User: Which surface of the endoribonuclease YbeY from Bacteriovoracales does this 64-residue minibinder cover?

Target: MEISGKYLNISVSDNSKSPWESKSVLKMLKDSLEVIEKFIYSSKTTLNKKSHPQILLDLHFCGDTRMRAINKAHRGKDKTTDVLSFPGFESLRADGVSDVYDGMIHLGDIIISRQVAQKQAREFKITVADEVIHLFVHGLLHVLGYDHEISEEEEIIMTDLENKILKDISKSRKK

Starting binder: MTKEERKELKSELQYLEIELDEAKRELDNLLATGDSDNTQKILRLIKEITEIKRQIFKIIEKLQ

This is the structural model for those sequences.
Amino acid sequence: MEISGKYLNISVSDNSKSPWESKSVLKMLKDSLEVIEKFIYSSKTTLNKKSHPQILLDLHFCGDTRMRAINKAHRGKDKTTDVLSFPGFESLRADGVSDVYDGMIHLGDIIISRQVAQKQAREFKITVADEVIHLFVHGLLHVLGYDHEISEEEEIIMTDLENKILKDISKSRKK
Amino acid sequence: MTKEERKELKSELQYLEIELDEAKRELDNLLATGDSDNTQKILRLIKEITEIKRQIFKIIEKLQ
Repeated sequence: MEISGKYLNISVSDNSKSPWESKSVLKMLKDSLEVIEKFIYSSKTTLNKKSHPQILLDLHFCGDTRMRAINKAHRGKDKTTDVLSFPGFESLRADGVSDVYDGMIHLGDIIISRQVAQKQAREFKITVADEVIHLFVHGLLHVLGYDHEISEEEEIIMTDLENKILKDISKSRKK
Repeated sequence: MTKEERKELKSELQYLEIELDEAKRELDNLLATGDSDNTQKILRLIKEITEIKRQIFKIIEKLQ
């Protein structure tokens, strides 16, 4: 399944055997693409429209059992989580060391737990699509080289960016 | 670039695209299961797919 904007293409993999809110999630992602693309090129990264006119991102959905196993293997934490990110480059931020090339760029992979997203949506009293776009934005920032776990300063930067992007997405939907 | 060099790049591209498709299908299948024995393979496939894509995109850029 491909969700395509002017610059960003999201390849979505979802092999759920049980029905879930996939249709509304995919619609939310598609409706948010323009805001997401604008953010990517305005962020403190080496990415720009002239050198990198096509940006690709892989989004995967999985169940809680699989997410717990991946989180244990990847981060050493034997518990489920909502989102994991696998950046395609070591760091895309302008102050990082990155061997980014011209042309088509694969930013990385984002894995979201369907069950944790559903649980958190109920807990926060929002739609599953709203929660998934929040988790996607969180994962995207990690793919772009932000990491809230390295310092309090980085946590503030990442939180502010998350809030800004989500606010812009909400504004674009009201029109 | 020579005519022969272009042919070699196109052949390498075709091979890498087949490898990518196979790896993506395998990753999708493994992510759909809960079998913990396959978790290290999932992590290796994510890295492998990233590297295959990097090689493919570099070749596409050279061919332009």

Reply: Its two helices and their connecting loop cover a face of the target's beta sheet, a neighbouring helix and nearby loops. All structures and outcomes here are computed predictions, untested by experiment.

User: The first step swaps a leucine in the binder's first helix, L30Q. What happens?

Reply: It is predicted to be very harmful. Leu30 hydrogen-bonds through its backbone to the target's Arg66, while the glutamine variant cannot be placed reliably. Glutamine has the same backbone, so that bond does not explain the result. The start remains the running best.

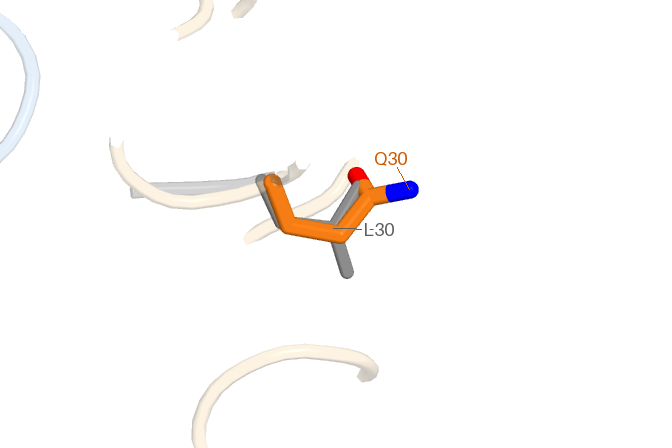
The L30Q site, with the old side chain gray and the new one orange; target residues, blue in other close-ups, are too distant to draw. Here and below, any dashes link polar atoms that lie close in one sampled model; some don't hold up in repeat predictions, and the text doesn't count them.

User: What about D28S in the first helix, with F57A and I60M in the second?

Reply: This is a better predicted binder and becomes the running best. Ser28 keeps the hydrogen bonds to the target's Ser13 and Asn15 and adds another to Asn15. Ala57 retains the target's Tyr101 and Met104 but gives up Leu56, Ile105 and His106, while Met60 takes over isoleucine's contact with Met104. The binder's Lys24 and Leu27 now reach the target's Ser11 and His60, respectively. The helices may settle more comfortably, though no single swap can take the credit.

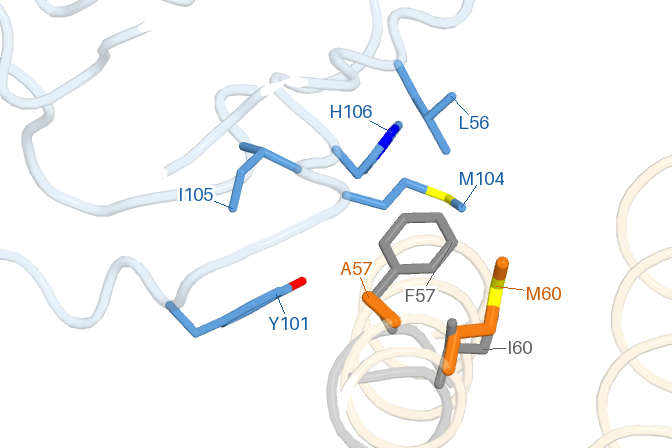
F57A and I60M beside the target's Leu56, Tyr101, Met104, Ile105 and His106.

User: And G34D, in the connecting loop?

Reply: The swap is predicted to be helpful and is carried forward. Glycine only grazes the target's Thr65 and Arg66, whereas aspartate rests against Thr65, and its charge may suit the nearby arginine. Hydrogen bonding to the target's Asn15 passes from the binder's Ser28 to Asn29.

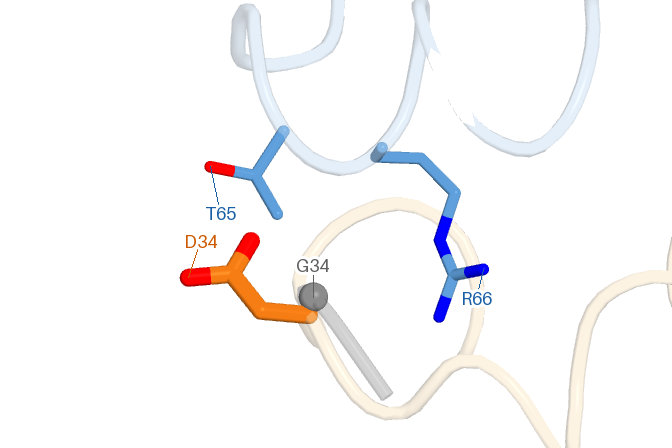
G34D with the target's Thr65 and Arg66.

User: What does D34T do at that same position?

Reply: It is predicted to be harmless, with no clear gain, so Asp34 stays. Threonine also lies against the target's Thr65, although the binder's Leu30 loses its backbone bond to the target's Arg66. This suggests that touching Thr65 matters more than carrying a charge.

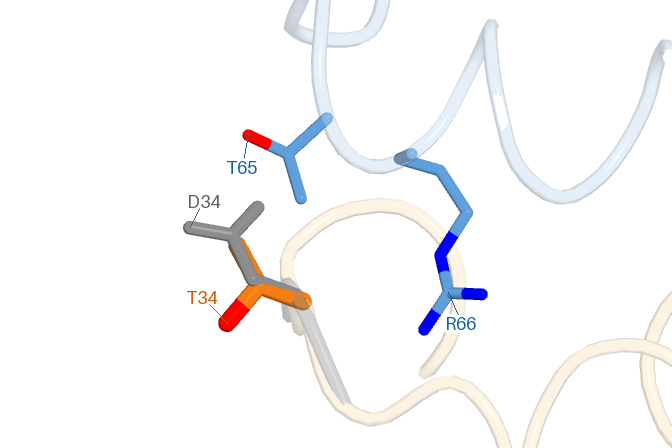
D34T next to the target's Thr65 and Arg66.

User: How does L31Y in the first helix fare alongside D34L?

Reply: The variant is expected to be a much weaker binder and is dropped. Leu31 sits against the target's His60 and Asp34 against its Thr65, but no dependable arrangement emerges after the swaps. Tyrosine may be too bulky here, though the two effects cannot be separated.

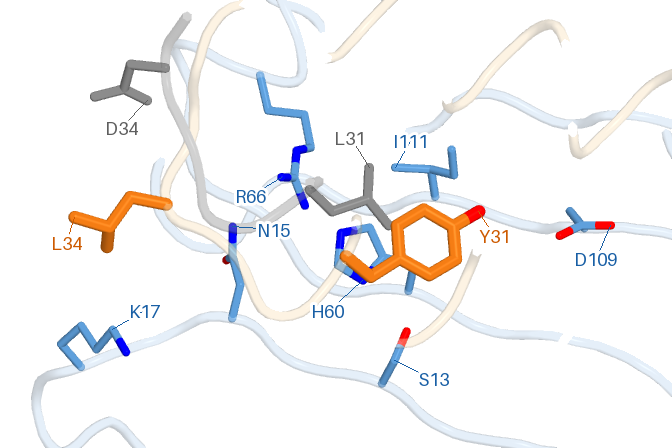
L31Y and D34L among target residues including Asn15, His60, Arg66 and Ile111.

User: Suppose the step is L30E with D34Q.

Reply: That gives a far poorer predicted binder, and neither swap is kept. Glu30 preserves the backbone bond to the target's Arg66, but Gln34 leaves the target's Thr65 and only brushes Arg66. The lost loop contact, the lost hydrophobic side chain or both could be responsible.

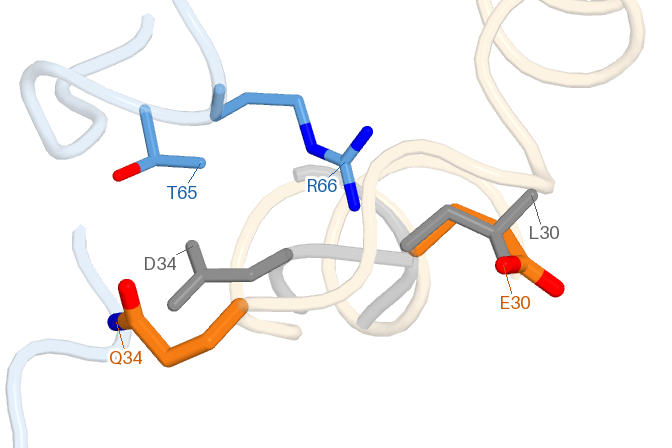
L30E and D34Q near the target's Thr65 and Arg66.

User: What about L27K in the first helix, plus N38S and R54A in the second?

Reply: Together they are predicted to be very harmful, so the running best stands. Beforehand, Leu27 meets the target's His60, Asn38 skims its Arg66, and Arg54 leans on its Tyr101. Afterwards the binder's placement is uncertain. Putting a charge at Leu27's packing site is one plausible cause.

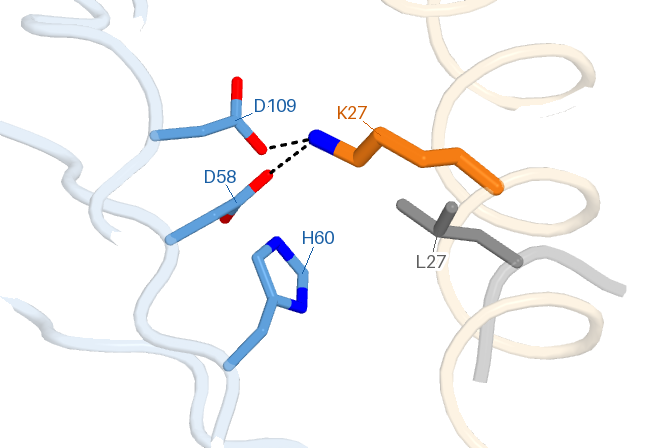
L27K with the target's Asp58, His60 and Asp109.

User: And L30Q paired with D34Q?

Reply: A much weaker binder is expected, and the pair is set aside. Again the backbone bond to the target's Arg66 survives while the contact with its Thr65 goes. Every variant with a polar residue at binder position 30 so far fares badly, so leucine may help support the helix end and loop.

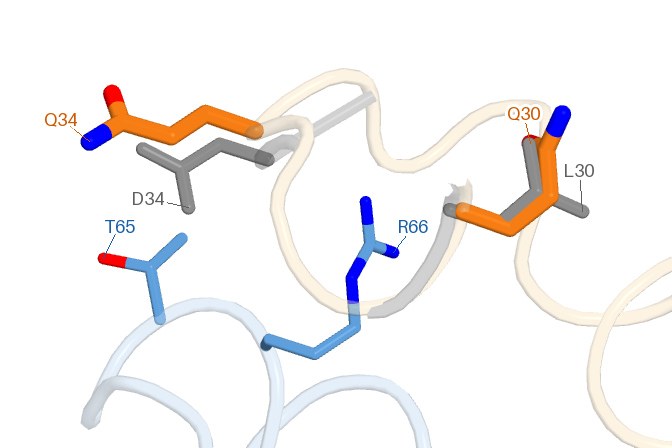
L30Q and D34Q beside the target's Thr65 and Arg66.

User: What follows from A32P in the first helix and L43Y in the second?

Reply: The result is a far poorer predicted binder, which is not kept. Pro32 has less contact than alanine with the target's Asn15. Tyr43 keeps the target's Ala73 and hydrogen-bonds to its His74, but loses leucine's contact with its Phe86. The binder shifts, losing hydrogen bonds to the target's Ser11, Ser13 and Asn15. Proline may distort the helix, or the larger ring may displace the binder.

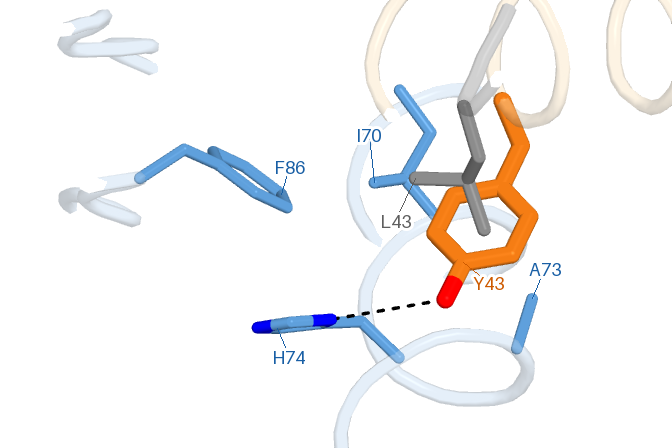
L43Y with the target's Ile70, Ala73, His74 and Phe86.

User: How about D35E in the loop?

Reply: Predicted binding is essentially unchanged, and Asp35 stays. Both residues hydrogen-bond to the target's Arg66 through their backbone, which probably explains why a longer side chain of the same charge matters little.

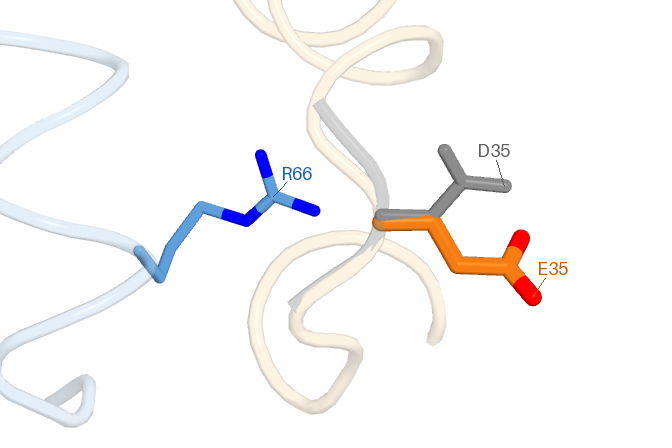
D35E and the target's Arg66.

User: What do T39V, Q40W and I42W do in the second helix?

Reply: They are predicted to be very harmful and are discarded. Thr39 hydrogen-bonds to the target's Arg66 and nestles against its Ala69 and Ile70. Ile42 also touches that arginine, while Gln40 scarcely reaches the target's Ala73. The variant has no trustworthy placement. Valine lacks the bonding hydroxyl and the tryptophans may crowd the target's helix, but neither cause is isolated.

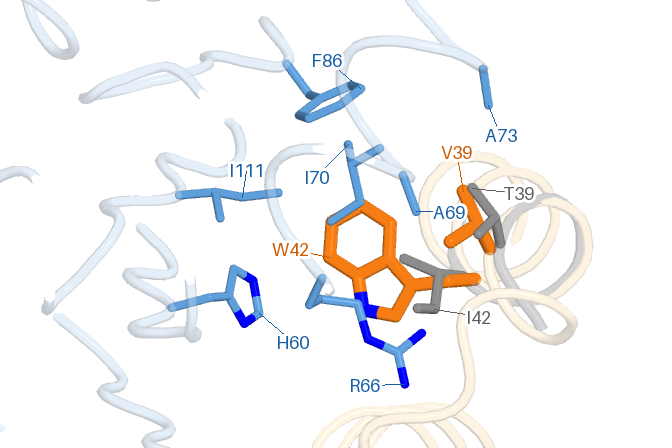
T39V and I42W among target residues including Arg66, Ala69, Ile70 and Phe86.

User: And L27E on its own?

Reply: This is expected to be a much weaker binder, so Leu27 stays. Leucine lies against the target's His60, whereas glutamate brings a negative charge close to its Asp109. A new salt bridge from the binder's Arg54 to the target's Asp99 does not compensate. Repulsion probably contributes, but the lysine variant also fares badly, suggesting a preference for nonpolar packing.

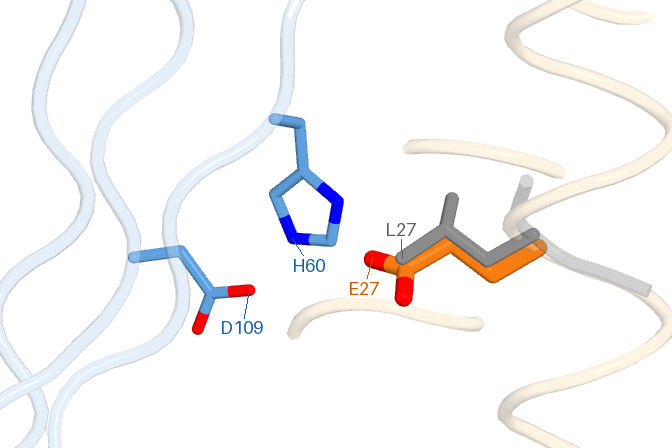
L27E beside the target's His60 and Asp109.

User: What happens with A32G in the first helix and K53Y in the second?

Reply: The pair is predicted to be helpful and joins the running best. Lys53 forms a salt bridge with the target's Asp58 and a hydrogen bond with its His106. Tyr53 instead hydrogen-bonds to Asp58 and lies against the target's Leu56 and His106. Gly32 eases away from the target's Asn15, while the binder's Thr50 and Arg54 gain contacts with the target's Gly88. The ring may cover the sheet better, but glycine could contribute too.

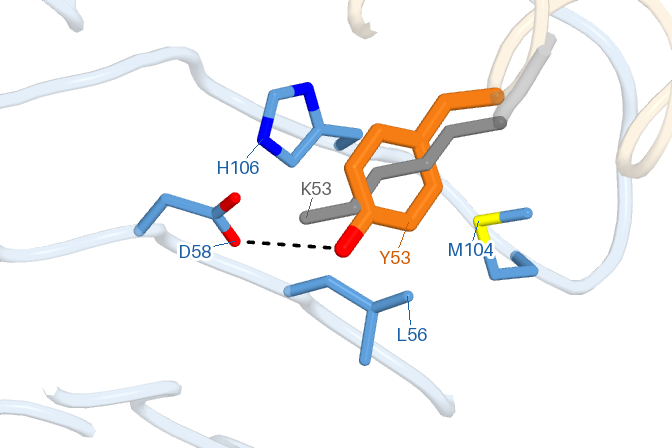
K53Y with the target's Leu56, Asp58, Met104 and His106.

User: What about T39R and I49L, both in the second helix?

Reply: They make a far poorer predicted binder and are left behind. Arg39 touches the target's Ala69 and Ala73 but loses threonine's hydrogen bond to its Arg66 and contact with its Ile70. Binder position 49 hardly meets the target either way, so T39R seems the likelier cause.

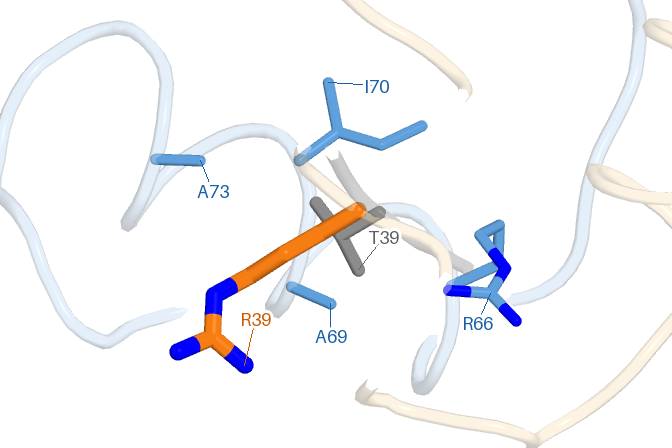
T39R near the target's Arg66, Ala69, Ile70 and Ala73.

User: And I46Y, Y53N and R54S along that helix?

Reply: This step is predicted to be very harmful, leaving the running best as it is. Ile46 fits against the target's Phe86 and Asp109, Tyr53 covers the sheet, and Arg54 bonds to the backbone of the target's Gly88 and touches its Phe89. With all three swapped, no reliable complex emerges. Crowding at position 46, lost contacts or both could explain it.

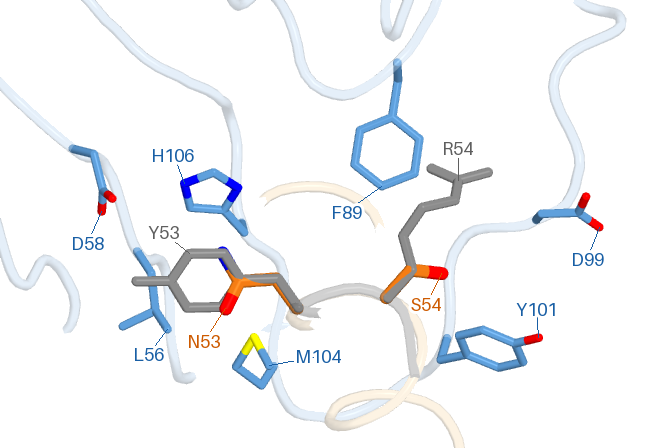
Y53N and R54S, overlaid on the earlier design's pose, with target residues including Asp58, Phe89, Tyr101 and His106.

User: What if Y53N comes with E61H, near the binder's end?

Reply: The combination is predicted to be harmless but no better, so it is not adopted. Asn53 keeps only the target's His106. His61 keeps the target's Tyr101 and leaves its Asp102, shedding both a backbone hydrogen bond and a close approach of like charges. Losses and relief may cancel, and Y53N alone seems unlikely to explain the previous step.

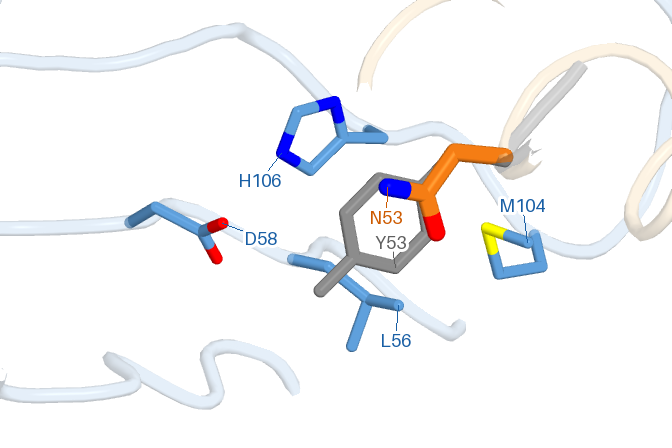
Y53N beside the target's Leu56, Asp58, Met104 and His106.

User: Which design is best overall?

Reply: The one carrying D28S, A32G, G34D, K53Y, F57A and I60M. It is expected to be a much stronger binder than the start, and its interface is predicted with confidence.

Final binder: MTKEERKELKSELQYLEIELDEAKRELSNLLGTDDSDNTQKILRLIKEITEIYRQIAKIMEKLQ

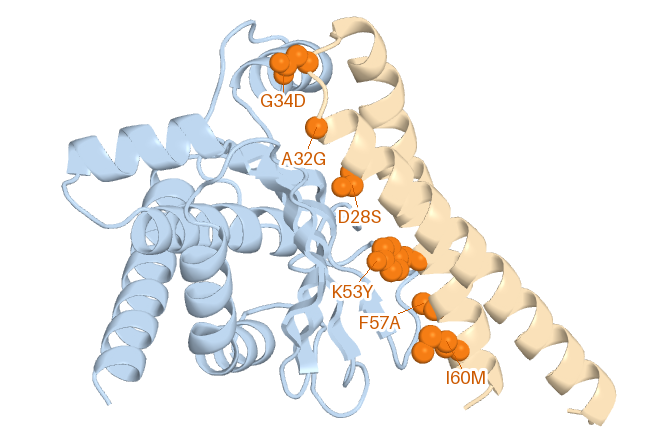
The whole final complex, with the target pale blue, the binder pale orange and side chains that differ from the start as orange spheres.

User: So what does this target want from a binder?

Reply: The predictions favor surrounding the target's Arg66 with backbone hydrogen bonds from binder positions 30, 33 and 35, plus a small hydroxyl side chain at 39. Aspartate or threonine at binder position 34 suits the target's Thr65. They also favor keeping the binder's leucines at 27, 30, 31 and 43 and isoleucines at 42 and 46, around the target's His60, Arg66 and Phe86, though much of that evidence comes from combined swaps.

Across the sheet, the favored binder offers Ser28 to the target's Ser13, Tyr53 to its Asp58 and His106, and Ala57 and Met60 to its Met104. The tyrosine appears replaceable, at least alongside E61H. The predictions argue against charge at binder position 27 and polar residues at 30, and more tentatively against replacing Thr39, proline at 32, and large aromatic rings at 31, 42, 43 or 46.